Target, an eL8/eL30/eS12/Gadd45 ribosomal protein domain-containing protein from Hydrogenothermaceae: MEKTREIDPLQRKGGRGFYICLDCLNNKQRALKKVELSKEELLNKLEKQIINQIQLGWRSRLVKIGLEDTLMQIKKGKKGIAILAKDFSDRSKRKLFNVFNGKYFYFLTKEKLGKILGKQEVGVLFIPYNRFSLKLENLLNQYLTLKGGNSSCQN

Starting minibinder, 91 residues: QKERLRALIRKVERAVRAIGDEDFEREFNEIYDLFNRPGADLREVAEELFDLVMDVLETYFDDESFQDAINTLFDALGKLAALLEEFEAAQ

Computed backbone of the complex, before any changes:
């Protein structure tokens, strides 16, 4: 039997914490786990899961890193989602948005994205649309909604 | 497509067995049974296998004890994604 509990980021249910289906976070249906977590704990778990999936995708060649590789994929006609560092430069954003009209998300800084990918800095990631990108997008939507409301941006 | 999926199933099986996590082995066995049913939905099998590989990698990707199995699973994940794209294009 599967049970799902929605995240309550405004703590409207008395302010004691949040209940979440950990299997739903991992996009599995094997077991329902009910845990009481603070908002900060939930955000940390979601952030770590997103980081892990970015690393898995890069090692599996499902994620492209950097502005030039991203532009190359778009020039080839690939559609997908983009993840932008919060400090991605306005000049680089203009270059990207001249040719990219898909969904995008802000996540981490250039330095932190670089660190998780074994680079000094990474300003943008591109994930061609497939089952992997759908799973990653779902996590990003949950994370950003919990953190502050907006889940994604459309160019 | 069935033969490519069968090859990927065998590749994932070897890696999952090498890791020896009982929960993942059980999940693999369920997927294997699904594949062998008469009239199996190959897209469904590939999706479940993809999800299993993701879950195993999330758990074990940084464990040096299973480096060969993990590298196999990274390769399988990319090939499963490509196979799933082919199934969707054929719809």
């Amino acid at each position: 039997m599967e049970k799902t509990r929605e995240i309550d980021p405004l703590q409207r249910k008395g302010g004691r914490g949040f209940y979440i289906c950990l299997d739903c976070l991992n996009n599995k249906q094997r077991a329902l786990k009910k845990v009481e977590l603070s908002k900060e704990e939930l955000l940390n778990k979601l952030e770590k899961q997103i980081i892990n999936q970015i690393q898995l995708g890069w090692r599996s060649r499902l994620v492209k890193i950097g502005l030039e590789d991203t532009l190359m994929q778009i020039k080839k006609g690939k559609k997908g989602i983009a993840i932008l560092a919060k400090d991605f430069s306005d000049r680089s954003k203009r270059k990207l948005f001249n040719v990219f009209n898909g969904k995008y998300f802000y996540f981490l800084t250039k330095e932190k994205l670089g660190k998780i990918l074994g680079k000094q800095e990474v300003g943008v990631l591109f994930i061609p649309y497939n089952r992997f990108s759908l799973k990653l997008e779902n996590l990003l939507n949950q994370y950003l909604t919990l953190k502050g409301g907006n889940s994604s941006c459309q160019n | 497509q069935k033969e490519r999926l069968r090859a990927l199933i065998r590749k994932v099986e070897r890696a999952v067995r090498a890791i020896g996590d009982e929960d993942f082995e059980r999940e693999f066995n369920e997927i294997y049974d699904l594949f062998n049913r008469p009239g199996a939905d190959l897209r469904e099998v590939a999706e479940e296998l993809f999800d299993l590989v993701m879950d195993v990698l999330e758990t074990y990707f940084d464990d040096e004890s299973f480096q060969d199995a993990i590298n196999t699973l990274f390769d399988a994940l990319g090939k499963l994604a490509a196979l799933l794209e082919e199934f969707e294009a054929a719809q």

The site was largely helical and rich in basic residues. Binder helix 3 lay against target R131, F132 and K135 and reached Q53 and L56, while the following loop and helix 4 covered target N52, L56, R59, S60 and L62. All structures and binding outcomes were computational estimates, and none was measured. Each variant carried binder mutations made in the parent sequence, meaning the best design up to that point.

Per the model, binding after F61R and F74K fell far below that of the parent sequence. Both phenylalanines had rested on target L56, and the variant could not be placed reliably. Putting positive charges beside that leucine and target R59 probably cost hydrophobic burial and added repulsion.

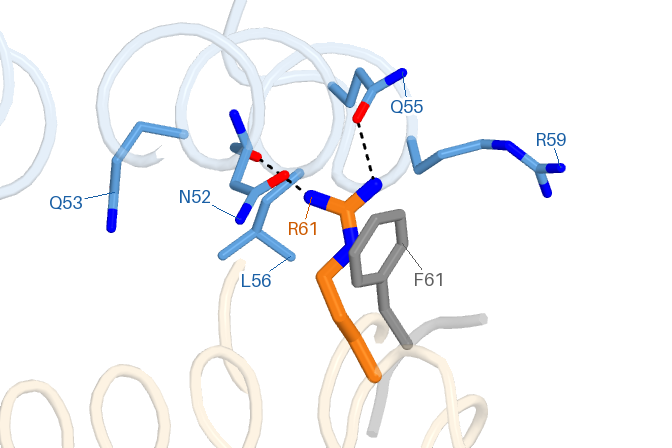
F61R near target N52, Q53, Q55, L56 and R59, with the old side chain gray, the new one orange and target residues blue. Dashes in these pictures mark polar contacts in a single prediction; the text follows the consensus of the predictions, so the two can differ.

I called F74H a predicted winner for binding, and it entered the parent sequence. Histidine kept the packing against target L56 and R59 and the backbone hydrogen bond to S60, while adding side-chain hydrogen bonds to R59 and S60. A polar ring seemed to suit this partly polar patch, although the binder shifted and lost salt bridges to target R30 and K135.

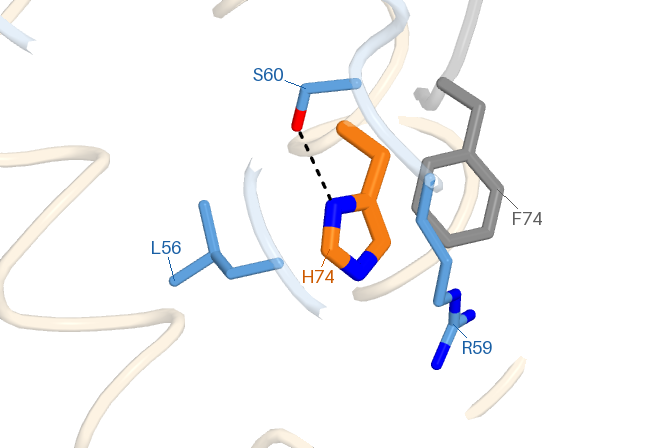
F74H beside target L56, R59 and S60.

For the E25I, E48N and F61Q variant, the computed affinity improved, and all three mutations were carried forward. Positions 25 and 48 made no lasting target contact before or after. Where F61 had only leaned on target N52, glutamine hydrogen-bonded to it and packed against L56. That was a plausible source of the gain, but no mutation was tested alone.

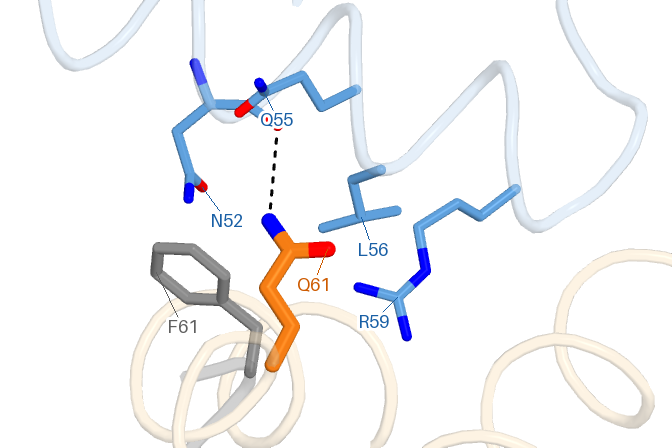
F61Q beside target N52, Q55, L56 and R59.

D23E was evaluated next, and the result was predicted to bind about as tightly as the parent sequence. This helix 2 position went from having no stable partner to grazing target R30, apparently too little to matter. The mutation was not kept.

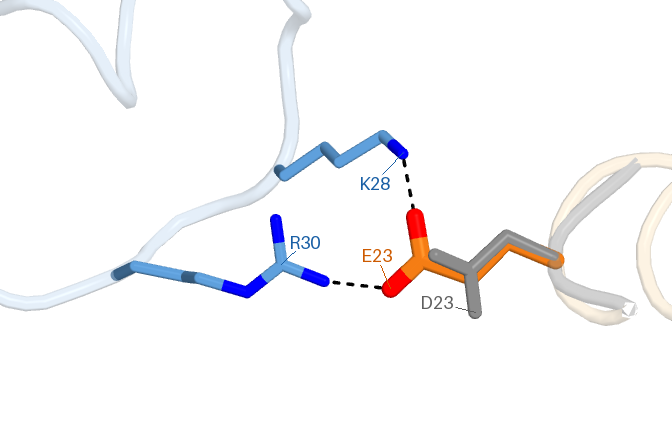
D23E near target K28 and R30, with the old binder overlaid on the new pose.

The D62K and H74S variant was modelled as neither stronger nor weaker, and was set aside. Serine gave up the histidine's packing on target L56 and its side-chain hydrogen bonds. In the shifted pose, however, loop residue K62 bonded to target Q55 and binder Q67 to target R59, so gains may have offset losses.

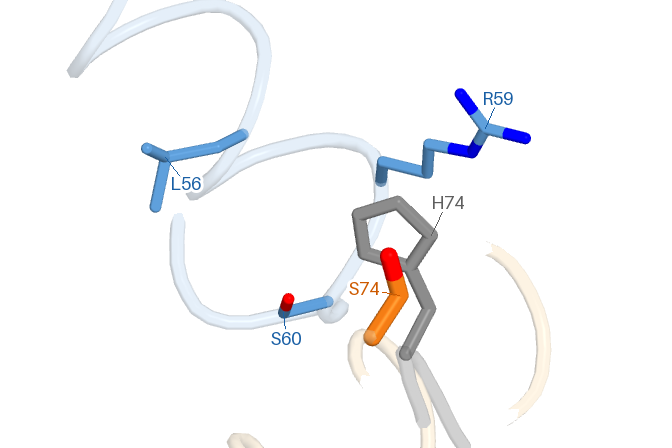
H74S beside target L56, R59 and S60.

With F50L and D62S, predicted binding was greatly diminished. Leucine still met target R131 but no longer reached F132, and serine lost the aspartate's faint contacts with target N52 and R59. Binder M54 also came off target L56. Thinner hydrophobic packing along helix 3 was one possible cause.

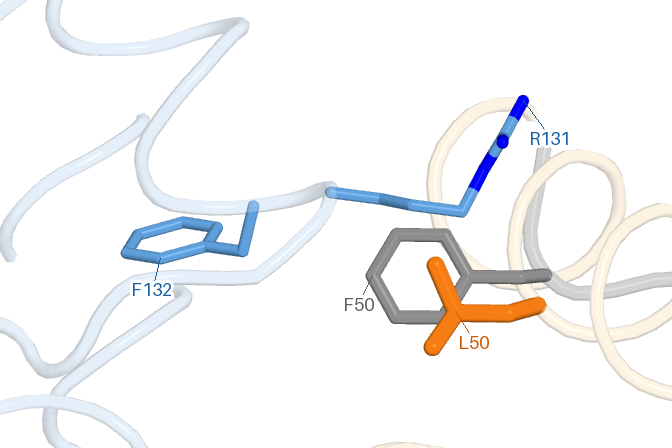
F50L beside target R131 and F132.

After D51S, D62E and A81D, modelled binding moved downward. Serine removed the salt bridge from position 51 to target R131, and E62 only skimmed the surface. D81 gained packing on target L62 and a hydrogen bond to N130, which apparently did not compensate. Binder F50 also lost target F132.

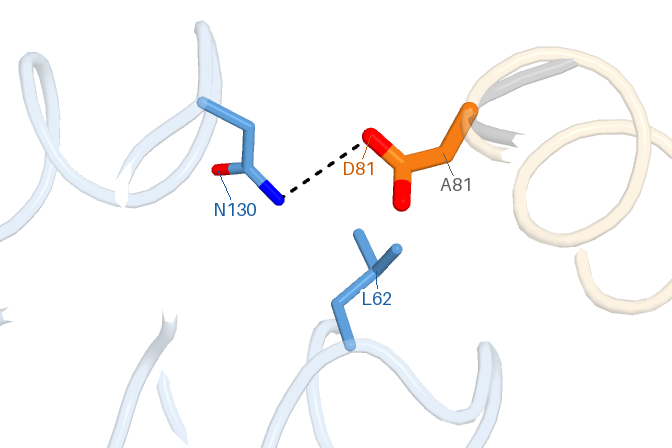
A81D near target L62 and N130, with the old binder overlaid on the new pose.

I counted F50D, D55W and H74A together as a predicted loser. D50 traded aromatic packing on target R131 and F132 for a salt bridge to R131, while binder E47 lost its own bridge to that arginine. W55 found no steady partner. Alanine at 74 surrendered target L56 and both side-chain hydrogen bonds, so the loss could have arisen on either helix.

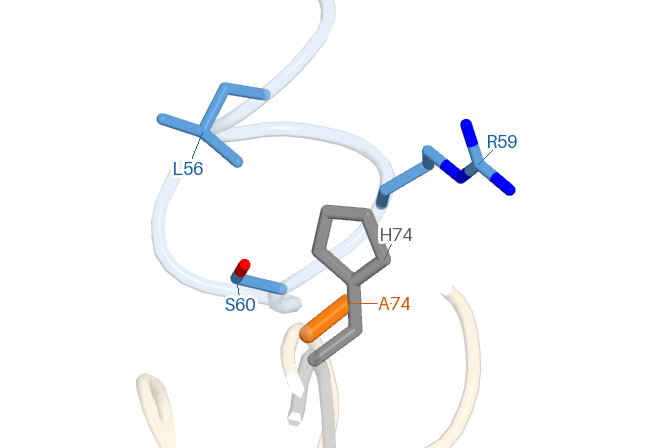
H74A beside target L56, R59 and S60.

For the F50Q, E58D and A81S variant, the expected affinity declined sharply. D58 retained the links to target Q53 and K135, and position 81 stayed marginal. Q50, however, only brushed target R131, and binder M54 lost target L56 and K135. The contacts pointed toward position 50, without isolating it.

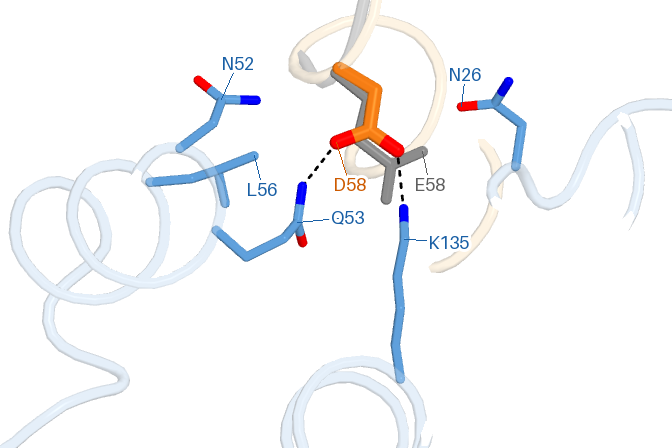
E58D near target N26, N52, Q53, L56 and K135, with the old binder overlaid on the new pose.

E47T and D51N were evaluated together, and gave a looser predicted binder than the parent sequence. Both acids had formed salt bridges with target R131. Threonine still packed there and made a hydrogen bond, but asparagine hardly reached it. Leaving the arginine without either acidic partner probably explained the drop.

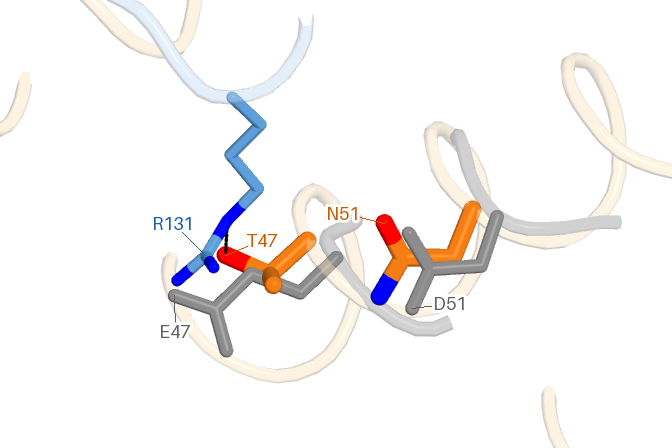
E47T and D51N beside target R131.

The H74F variant was built from the parent sequence and was computed to be the weaker binder. Phenylalanine still covered target L56 and R59 but could not form the side-chain hydrogen bonds to R59 and S60. The pose moved, taking binder L57 and Q61 off target L56. This single reversion supported the earlier preference for histidine.

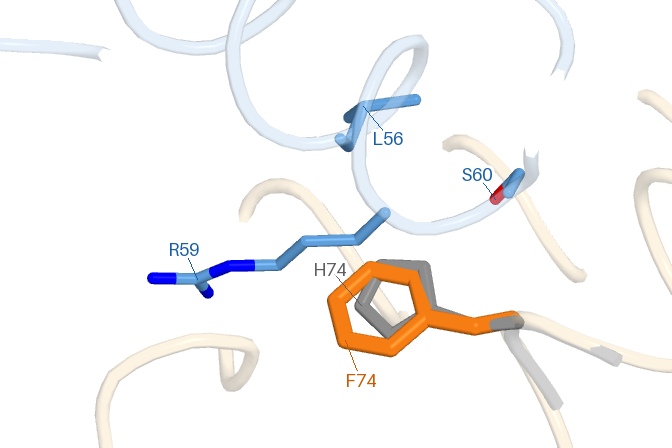
H74F beside target L56, R59 and S60.

In the L57F and L84K mutant, predicted binding was severely diminished. L57 had sat against target L56, and L84 had lightly touched target R131. No trustworthy pose emerged, so crowding by the larger ring and repulsion between lysine and arginine both remained guesses.

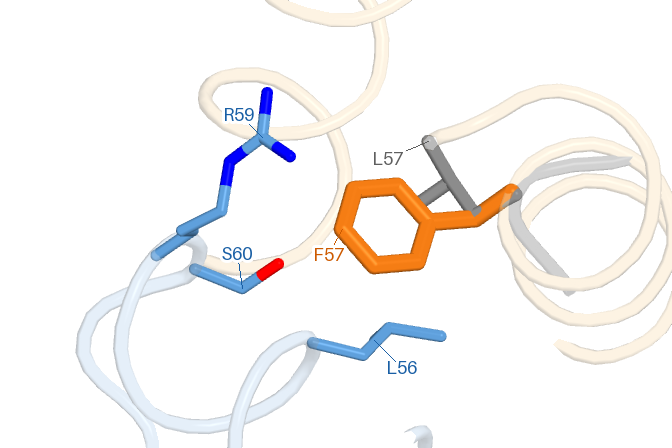
L57F near target L56, R59 and S60, with the variant overlaid on the earlier design's pose.

Per the model, binding after E47N and D62F moved upward, and both mutations joined the parent sequence. F62 packed against target N52, which the aspartate had only grazed. N47 stayed against target R131 without the salt bridge, leaving binder D51 to pair with that charge. Binder N71 regained a hydrogen bond to target R59, while Q61 lost one to target N52. The added loop packing may have helped, though the two mutations were not separated.

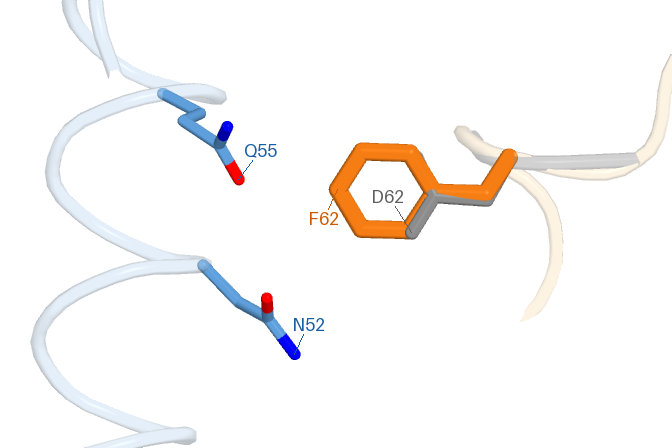
D62F near target N52 and Q55, with the old binder overlaid on the new pose.

I called E30A with R43E neutral for predicted binding, and kept neither. Neither position engaged the target consistently before or after mutation, which fitted the outcome.

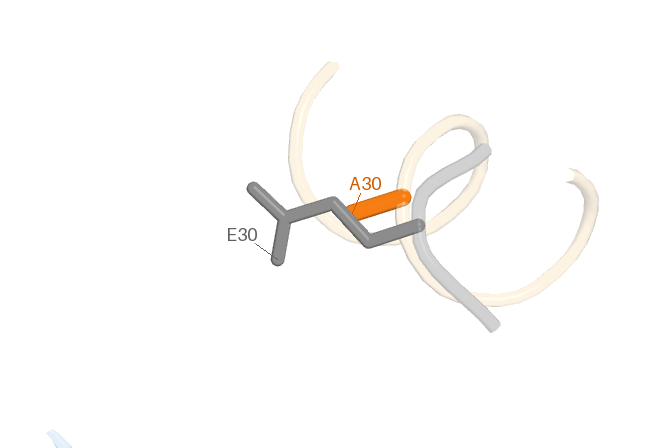
E30A, with no target residue close enough to be drawn.

For the N47E, E58V and E85Q variant, the modelled affinity declined. E47 restored a salt bridge to target R131, but valine lost the hold of E58 on target Q53 and K135. Q85 exchanged a salt bridge with target K78 for contacts with Y129 and N130, and binder F62 left target N52. These losses seemed to outweigh the gains.

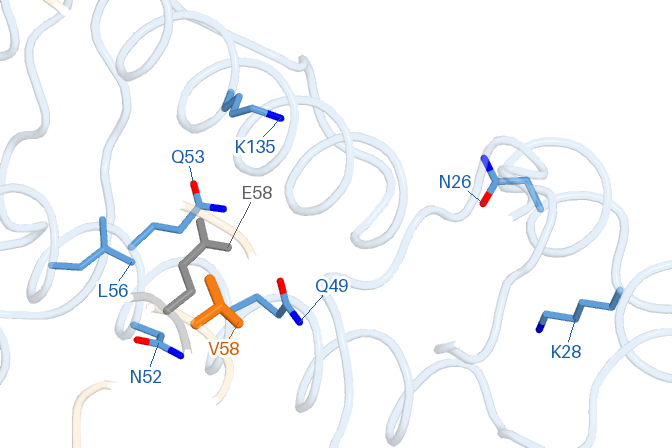
E58V near target N26, K28, Q49, N52, Q53, L56 and K135.

With N36Q, F50M and K79R, predicted binding was roughly preserved, and the parent sequence stood. Positions 36 and 79 had no stable target partners. Methionine packed on target R131, now joined by binder D51 and M54, but missed target F132. Losing that contact was therefore unlikely to explain the earlier position 50 results by itself.

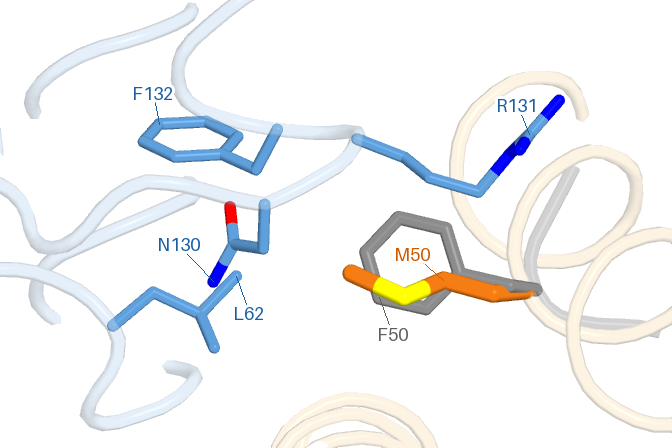
F50M near target L62, N130, R131 and F132.

The best design carried E25I, E47N, E48N, F61Q, D62F and F74H, and was predicted, in a confident pose, to bind far better than the start: QKERLRALIRKVERAVRAIGDEDFIREFNEIYDLFNRPGADLREVANNLFDLVMDVLETYQFDESFQDAINTLHDALGKLAALLEEFEAAQ

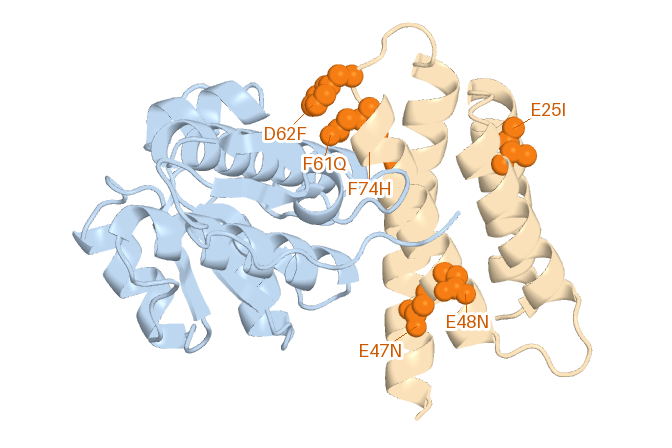
The final complex, with the target pale blue, the binder pale orange and the side chains that differ from the start as orange spheres.

Overall, the predictions favored a hydrophobic center, with binder F50, M54 and L57 covering target R131, F132 and L56, and binder L77 on target S60 and L62. Around it they favored acids facing basic target residues: D51 with R131, E58 with K135 and E85 with K78. The acid at binder position 47 was dispensable while D51 remained. The best-isolated preference was histidine over phenylalanine at 74, where it both packed and hydrogen-bonded at target R59 and S60. In the binder loop, glutamine at 61 and phenylalanine at 62, both near target N52, each arrived in a favored combination.

Methionine appeared tolerable at binder position 50, whereas variants with leucine, aspartate or glutamine there fared worse. The predictions also disfavored variants that removed the acid at 51 or 58, put positive charges at both 61 and 74, or paired a bulkier 57 with lysine at 84. Each of those cautions came from mutations made in combination.